Researcher: What is the target, and where does the binder sit on it?

Modeller: The target is Skp, a bacterial molecular chaperone. The site is mostly helical, with hydrophobic patches among polar and charged side chains. Every structure here, and every gain, loss or tie, is computed rather than measured.

Researcher: The target sequence is: MNKKVKFLTVGLAAFVIGFAANNFAMSDVPANYKVAVVDIPQVVSSSAQVKNLKKEQQAKADELVKFVEKARKDVAAVSDETKKKDLETKYTKELQTKKEKMEKEYLTKLSAIDDNISKTVETQAKEGGYNLVLAKGVVLHGGEDITQAVIKALK

The starting design, a 74-residue minibinder, is: GLIIKTIVKQMKEELEEKIEKQMKKLKKKGNEEDVEILELFKELMKKADEDPVKGFFFLAVINAILKKIEKKNQ

Predicted starting complex, target first:
């Protein structure tokens, strides 16, 4: 038995094993690489955090509108043009301060909700063995829909 | 991101529906001044899409004013 015959036989066996593994690996690759889809609009619509933030921000917006109504009436009641202008300047500054504070608080809370939903999706993907999660709205067909699992897991 | 943009889009769509419903009522009553105000709100809401974070605040302010218009005409 010479070394060249053994070497060719081992090389052919390795090729056949590699070819068989590639064929069976192709049949296993779809099962080993799992894709999920999440309906983001449905998750948002079902989020108590989103609902509560909308309610809180609406109450603050209502309060801001009342402040503006009061400021306008107070200015209209002042007859001296110099005092009227000073009062307008004071209220404009207060309004800007209130607006900036509300926008900062709102940005913080929206970012927290974004983080919570994003982490919930990530956790559900890992628990379900998914390697990739897509927004359902960008997918024409396919992927396992984990939207209800995400909604159920939202805190 | 996508989540914040989705929140603002849904708020805008809900507010647009409320505005259209109120405009129909105001047209029946002949209150053209308030109809013109609501038409202006619809136009301004198109500009709110440029910044979803600021858009969320702006839409809440528009809704607060819409609620006052609704009460005035009840």
């Amino acid at each position: 038995m010479n070394k060249k015959v053994k070497f060719l036989t081992v090389g052919l066996a390795a090729f056949v094993i590699g070819f068989a593994a590639n064929n069976f690996a192709m049949s296993d690759v779809p099962a080993n690489y799992k894709v999920a889809v999440v309906d983001i609009p449905q998750v948002v619509s079902s989020s108590a955090q989103v609902k509560n933030l909308k309610k809180e921000q609406q109450a603050k917006a209502d309060e801001l509108v009342k402040f503006v109504e009061k400021a306008r009436k107070d200015v209209a009641a002042v007859s001296d043009e110099t005092k009227k202008k000073d009062l307008e300047t004071k209220y404009t500054k207060e309004l800007q301060t209130k607006k900036e504070k509300m926008e900062k608080e709102y940005l913080t809370k929206l970012s927290a909700i974004d983080d919570n939903i994003s982490k919930t999706v990530e956790t559900q993907a890992k628990e379900g063995g998914y390697n990739l999660v897509l927004a359902k709205g960008v997918v024409l067909h396919g992927g396992e829909d984990i939207t209800q699992a995400v909604i159920k897991a939202l805190k | 991101g996508l989540i914040i943009k989705t929140i603002v889009k849904q708020m805008k769509e809900e507010l647009e529906e409320k505005i259209e419903k109120q405009m129909k009522k105001l047209k029946k009553k002949g209150n053209e001044e308030d109809v013109e105000i609501l038409e202006l709100f619809k136009e301004l809401m198109k500009k709110a899409d440029e910044d979803p974070v600021k858009g969320f605040f702006f839409l809440a302010v528009i809704n607060a004013i819409l609620k006052k218009i609704e009460k005035k005409n009840q």

How do they meet?

Modeller: The binder's first helix lays Ile3, Ile4, Thr6 and Ile7 against target residues including Val44, Leu110 and Ile117. Its third helix contributes Phe56 and Phe57, then runs along the target from Gln57 to Glu69.

Researcher: What happens with leucine in place of the binder's Ala60?

Modeller: The variant scores far above the start and becomes the working design. Like alanine, leucine rests against target Gln57 and Gln58, with a backbone hydrogen bond to Gln58. Nearby, binder Phe57 gains target Tyr106, while Phe56 loses target Lys54. The larger side chain probably fills the space beside the glutamines more completely.

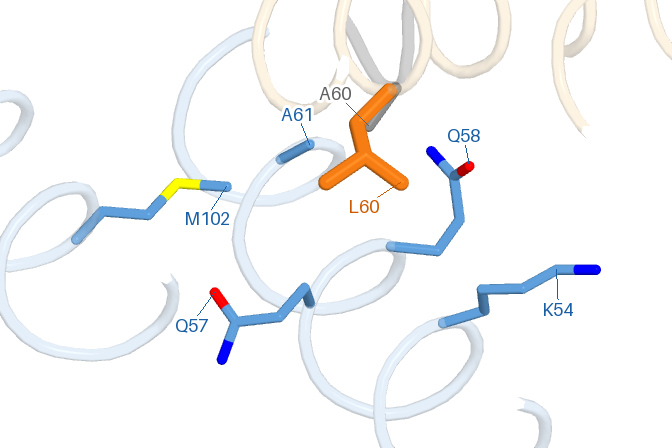
Leucine (orange) in place of Ala60 (gray), with target Lys54, Gln57, Gln58, Ala61 and Met102 in blue. Dashes in these pictures mark polar contacts in a single prediction; only those that persist from model to model count as bonds in the text.

Researcher: And glutamine in place of Lys54, with isoleucine in place of Val61?

Modeller: The modelled interface improves, and both swaps join the working design. Binder Lys54 only grazes target Tyr106, whereas glutamine hydrogen-bonds to target Glu103. Valine just brushes target Ala61 and Val65, whereas isoleucine, one carbon larger, settles against both and Leu64. The polar bond, the fuller hydrophobic contact or both could be responsible.

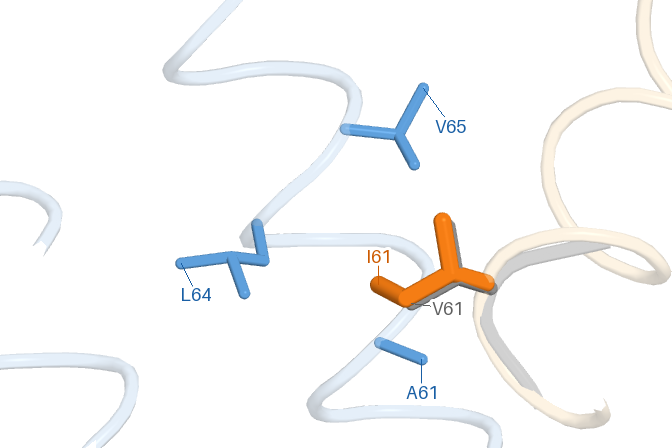
Isoleucine in place of Val61, with target Ala61, Leu64 and Val65.

Researcher: What about glutamine in place of Phe57?

Modeller: It ranks worse, so phenylalanine stays. The ring lies among target Leu64, Lys99, Met102 and Tyr106, while glutamine touches only Glu103. Binder Gln54 also loses its hydrogen bond to that glutamate. A polar amide seems a poor substitute for a ring in this largely hydrophobic patch.

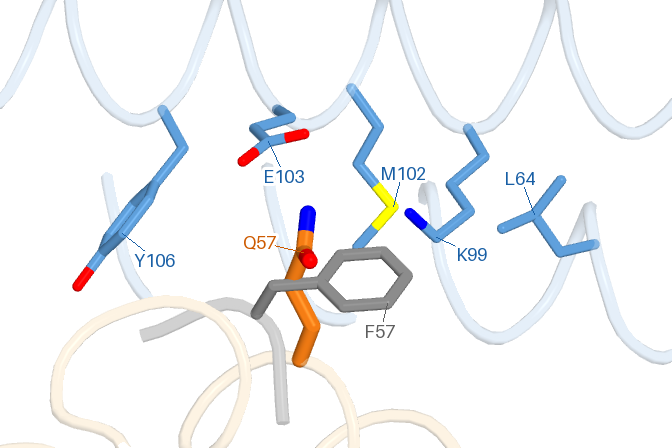
Glutamine in place of Phe57, with target Leu64, Lys99, Met102, Glu103 and Tyr106.

Researcher: How does leucine in place of Ile4 fare?

Modeller: It scores about level with the working design and is not kept. Both isomers touch target Leu110, and neighbouring contacts shift, with binder Ile3 taking over target Val44 from Ile7. Either hydrophobic shape appears to serve.

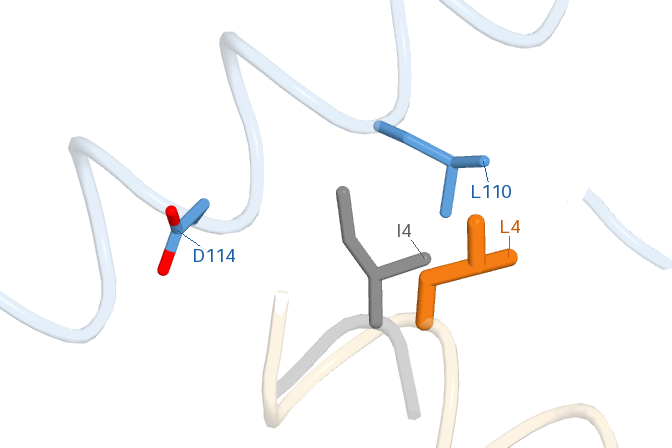
Leucine in place of Ile4, with target Leu110 and Asp114.

Researcher: Histidine in place of Met11, together with asparagine in place of Ala64?

Modeller: The modelled interface deteriorates sharply, and both are dropped. Histidine keeps methionine's contact with target Lys54. Asparagine stays against target Val65 and hydrogen-bonds to Asp62, which alanine simply touches. Elsewhere, binder Phe56 loses target Leu53 and Leu110. The new bond may come at the price of poorer hydrophobic seating, but neither swap can be singled out.

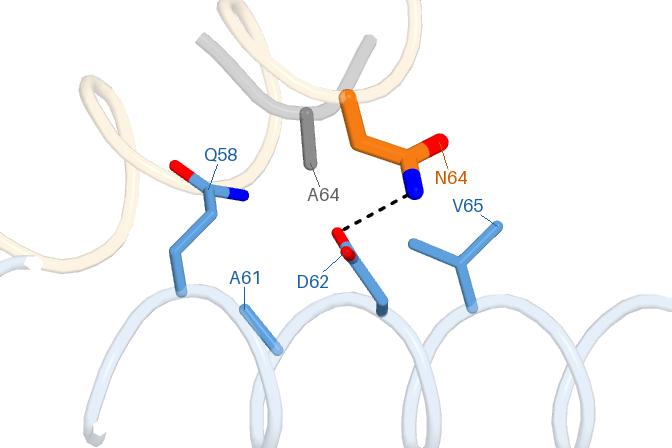
Asparagine in place of Ala64, with target Gln58, Ala61, Asp62 and Val65.

Researcher: What comes of serine in place of Gly1 and arginine in place of Lys68?

Modeller: The ranking hardly moves, and neither is adopted. Serine hydrogen-bonds to target Asp114, where glycine has no lasting partner. Arginine preserves lysine's salt bridge to target Glu69 but gives up its contact with Val65. Either positive side chain can apparently pair with that glutamate.

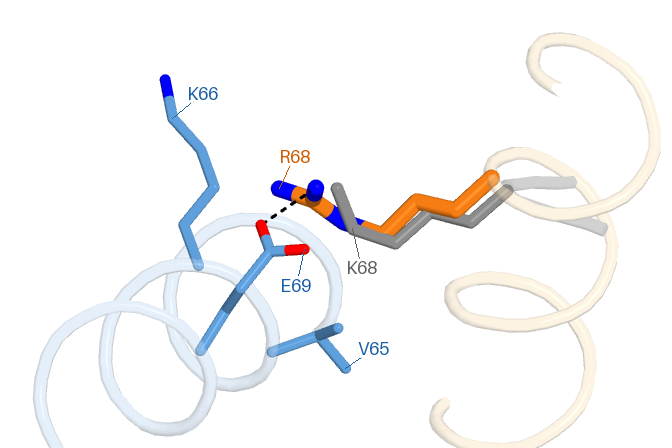
Arginine in place of Lys68, with target Val65, Lys66 and Glu69.

Researcher: And leucine in place of the binder's Ile65?

Modeller: It is roughly a tie, so isoleucine remains. Both lean on target Val65. They have the same size and similar hydrophobicity, and the position of the branch seems unimportant here.

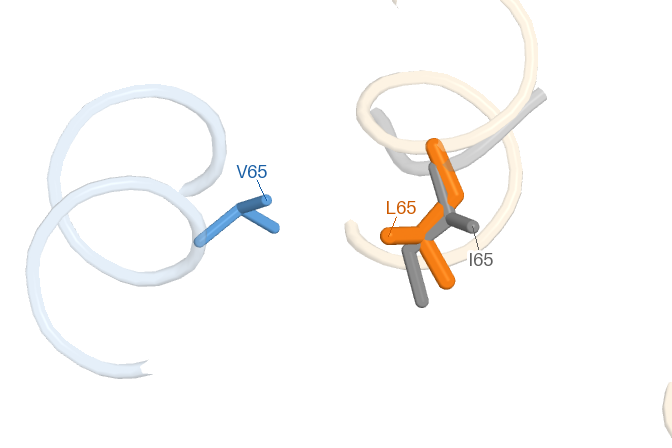
Leucine in place of Ile65, with target Val65.

Researcher: What about proline in place of Glu13, combined with glutamine in place of Phe57?

Modeller: This variant ranks far worse and is discarded. Glutamine touches target Lys99 and Met102 and bonds to the Lys99 backbone, but lacks the ring's contacts with Leu64 and Tyr106. Neither residue at binder position 13 steadily touches the target. Since the glutamine swap alone costs less, proline probably adds damage by distorting the first helix, where Ile3, Thr6 and Ile7 all lose contacts.

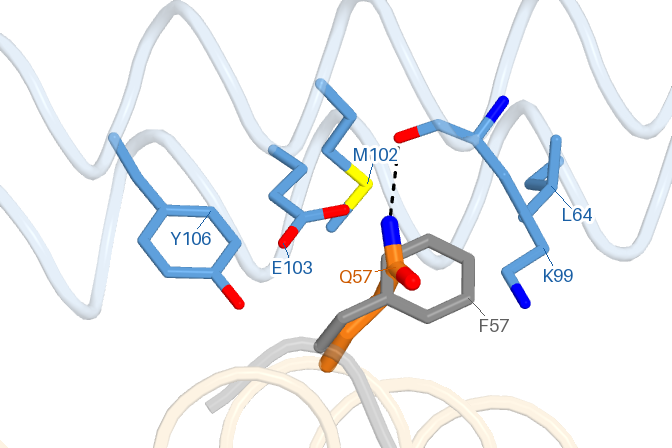
Glutamine in place of Phe57, with target Leu64, Lys99, Met102, Glu103 and Tyr106.

Researcher: How about leucine in place of Asn63?

Modeller: It scores far below the working design, which keeps asparagine. Asparagine both touches target Gln58 and hydrogen-bonds to it. Leucine is similar in size and reaches target Gln58 and Ala61, but its side chain cannot form that bond. The pairing of amides appears to matter more than added hydrophobic contact.

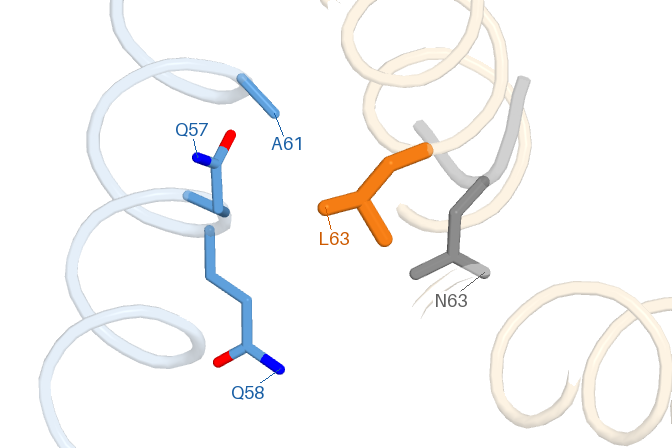
Leucine in place of Asn63, with target Gln57, Gln58 and Ala61.

Researcher: Serine in place of Ile7, with valine in place of Gln54?

Modeller: The pair ranks far worse and is set aside. The binder's placement becomes too uncertain to describe new contacts. In the working design, Ile7 meets target Val44 and Val50, and Gln54 bonds to target Glu103. Small, polar serine would offer little to the valines, and valine has no amide for the glutamate, so either swap could contribute.

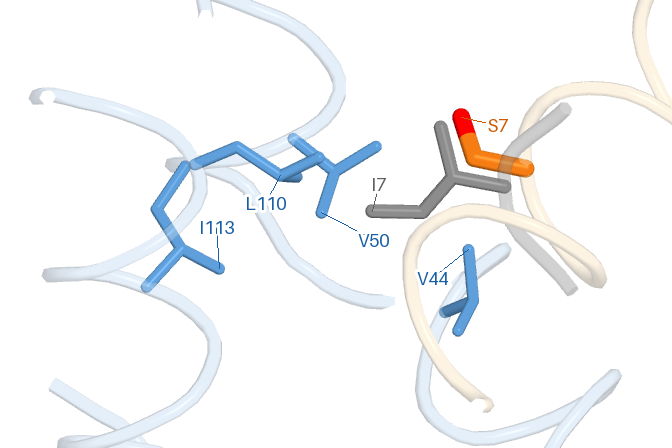
Serine in place of Ile7, with target Val44, Val50, Leu110 and Ile113.

Researcher: What does serine in place of Gly1 do alongside lysine in place of Leu2?

Modeller: The result is essentially unchanged, and neither goes forward. Serine again adds a bond to target Asp114. Leucine only skims target Ile40 and Ala135, while lysine lies more fully against Ala135. This tip of the binder seems to contribute little.

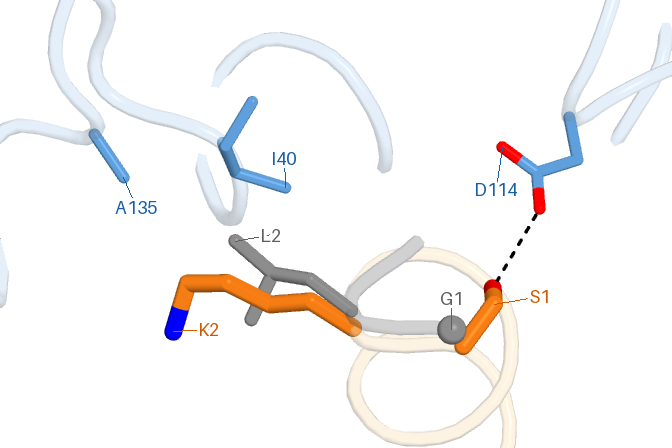
Lysine in place of Leu2 and serine in place of Gly1, with target Ile40, Asp114 and Ala135.

Researcher: And isoleucine in place of Thr6, with alanine in place of Leu60?

Modeller: The modelled interface deteriorates greatly, so the working design stands. Isoleucine keeps threonine's contacts with target Ile40, Pro41 and Val44. Alanine retains the backbone bond to target Gln58 but loses leucine's packing against Gln57 and Gln58. Because this reverses the earlier large gain, alanine is the likelier cause.

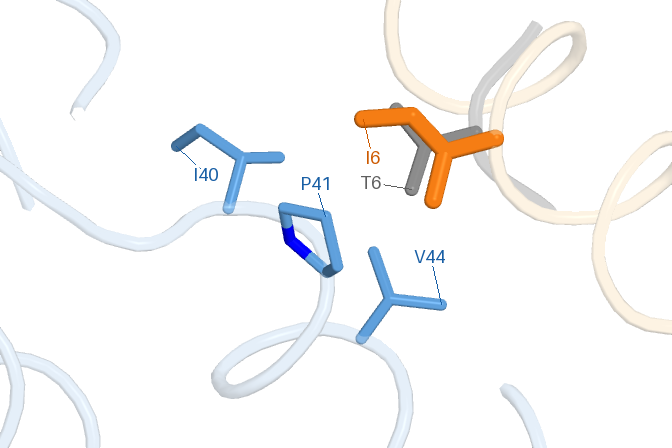
Isoleucine in place of Thr6, with target Ile40, Pro41 and Val44.

Researcher: What happens with phenylalanine in place of Ile61?

Modeller: That scores below the working design and is rejected. The ring keeps target Ala61 and Leu64 but loses Val65. The hydrogen bonds from binder Val53 to target Tyr106 and from binder Gln54 to target Glu103 also disappear. A bulky, flat ring may fit this spot less well and shift the helix.

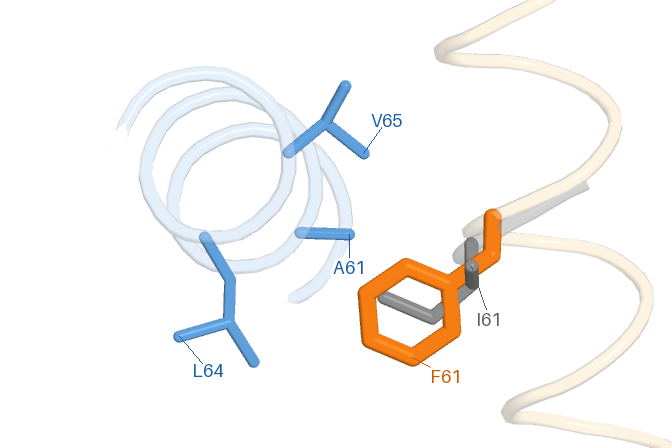
Phenylalanine in place of Ile61, with target Ala61, Leu64 and Val65.

Researcher: How does lysine in place of Glu32 fare?

Modeller: It ranks about the same and is not retained. This position lies on the binder's second helix, and neither side chain has a stable target contact, which probably explains why reversing the charge matters so little.

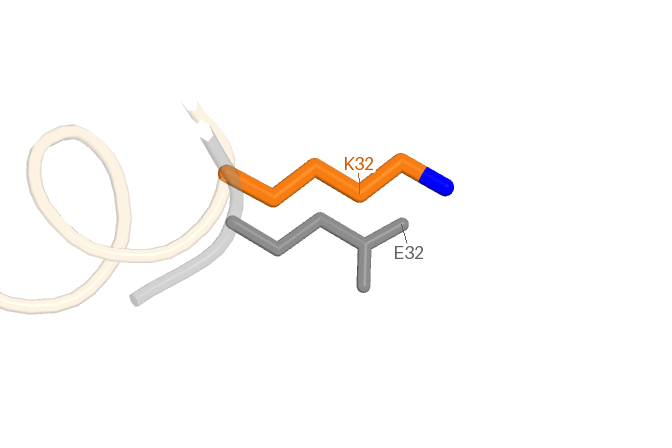
Lysine in place of Glu32, with no target residue near enough to draw.

Researcher: And serine in place of Gly1 on its own?

Modeller: There is no appreciable change, so glycine stays. Serine once more supplies the bond to target Asp114 that glycine lacks. At a chain end that is probably mobile, such a bond may scarcely outweigh bonding to water.

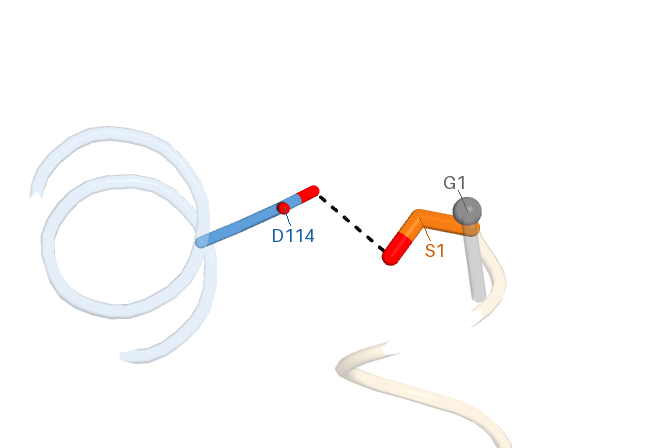
Serine in place of Gly1, with target Asp114.

Researcher: What about isoleucine in place of Thr6 by itself?

Modeller: It scores on a par with the working design and is left out. Both residues meet target Ile40, Pro41 and Val44, so threonine's hydroxyl seems dispensable. This further implicates Ala60 in the earlier pair. Binder Phe56 also loses target Leu53 and Leu110 here, so those losses alone cannot explain the drop with His11 and Asn64.

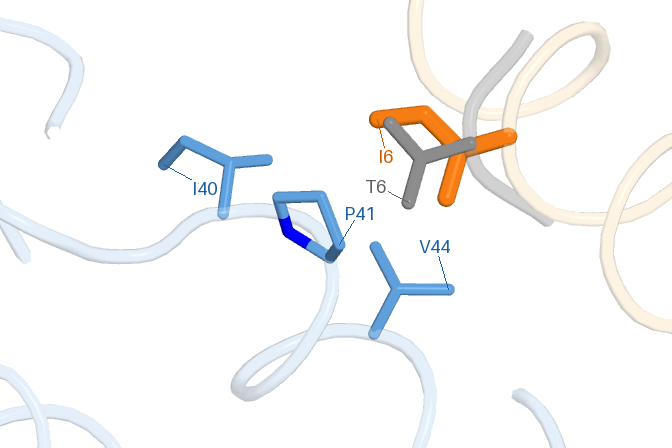
Isoleucine in place of Thr6, with target Ile40, Pro41 and Val44.

Researcher: Valine in place of the binder's Ile65?

Modeller: The variant ranks worse, and isoleucine is kept. Both touch target Val65, so the contacts do not explain the difference. Given that leucine is tolerated, valine may simply be too small to bury as much surface.

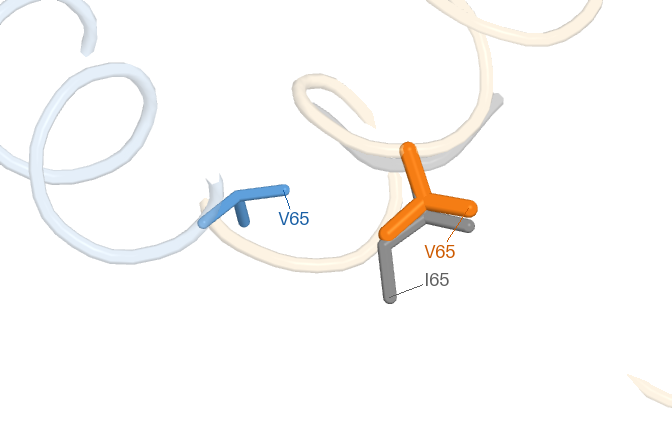
Valine in place of Ile65, with target Val65.

Researcher: And tyrosine in place of Gln10, with arginine in place of Lys68?

Modeller: The modelled interface deteriorates, and neither swap is taken up. Glutamine hydrogen-bonds to target Ser45 and the Pro41 backbone; tyrosine trades those bonds for contact with Val44, Ser45 and Val50. Arginine keeps target Val65 and the Glu69 salt bridge. As arginine is tolerated in an earlier pair, the lost bonds are the likelier cause, though no variant isolates tyrosine.

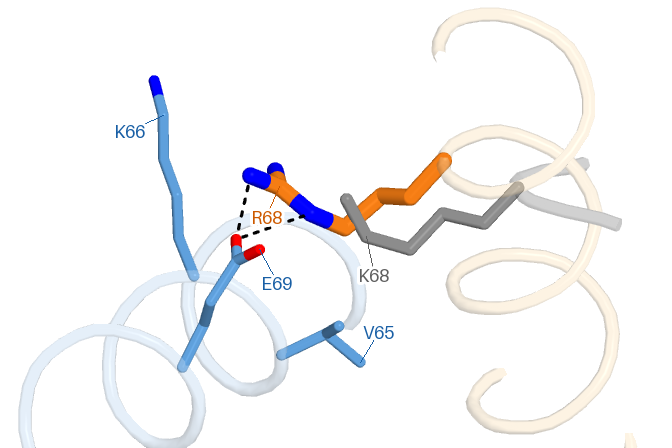
Arginine in place of Lys68, with target Val65, Lys66 and Glu69.

Researcher: Which design comes out best overall?

Modeller: The one with glutamine in place of Lys54, leucine in place of Ala60 and isoleucine in place of Val61. It ranks far better than the start, and its interface is predicted with confidence. Its sequence is: GLIIKTIVKQMKEELEEKIEKQMKKLKKKGNEEDVEILELFKELMKKADEDPVQGFFFLLIINAILKKIEKKNQ

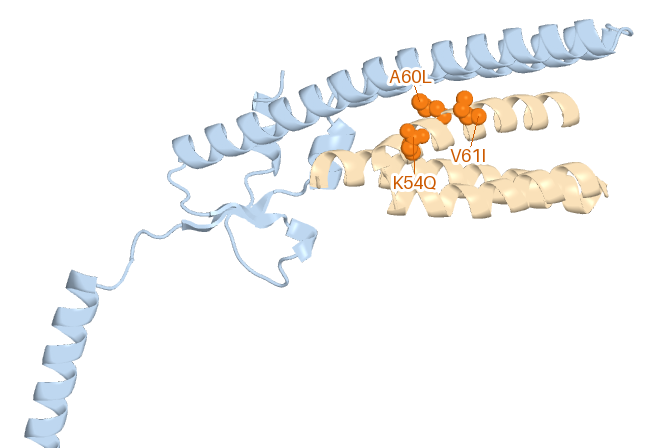
The final complex, with the target pale blue, the binder pale orange and side chains that differ from the start as orange spheres.

Researcher: So what does this target want from a binder?

Modeller: The predictions favor a third helix with well-sized hydrophobic side chains. Leucine at binder position 60, against target Gln57 and Gln58, has the clearest support. Phenylalanine suits 57, beside target Leu64, Met102 and Tyr106, while isoleucine suits 61, and isoleucine or leucine suits 65.

They also favor specific polar partners, above all binder Asn63 with target Gln58. Paired swaps give weaker support for binder Gln10 at target Pro41 and Ser45, binder Gln54 at target Glu103, and hydrophobic Ile7 at target Val44 and Val50. Binder Glu14, Lys67 and Lys68 form salt bridges with target Lys54, Asp62 and Glu69 respectively, though no variant removes those charges.

On the binder, the predictions argue against shrinking 60 or 65, or placing glutamine at 57, phenylalanine at 61 or leucine at 63. Histidine at 11 combined with asparagine at 64 is disfavored too, as is, probably, proline within the first helix. Extra contacts at the binder's N-terminus bring little predicted benefit compared with filling the middle of the interface while preserving its hydrogen bonds.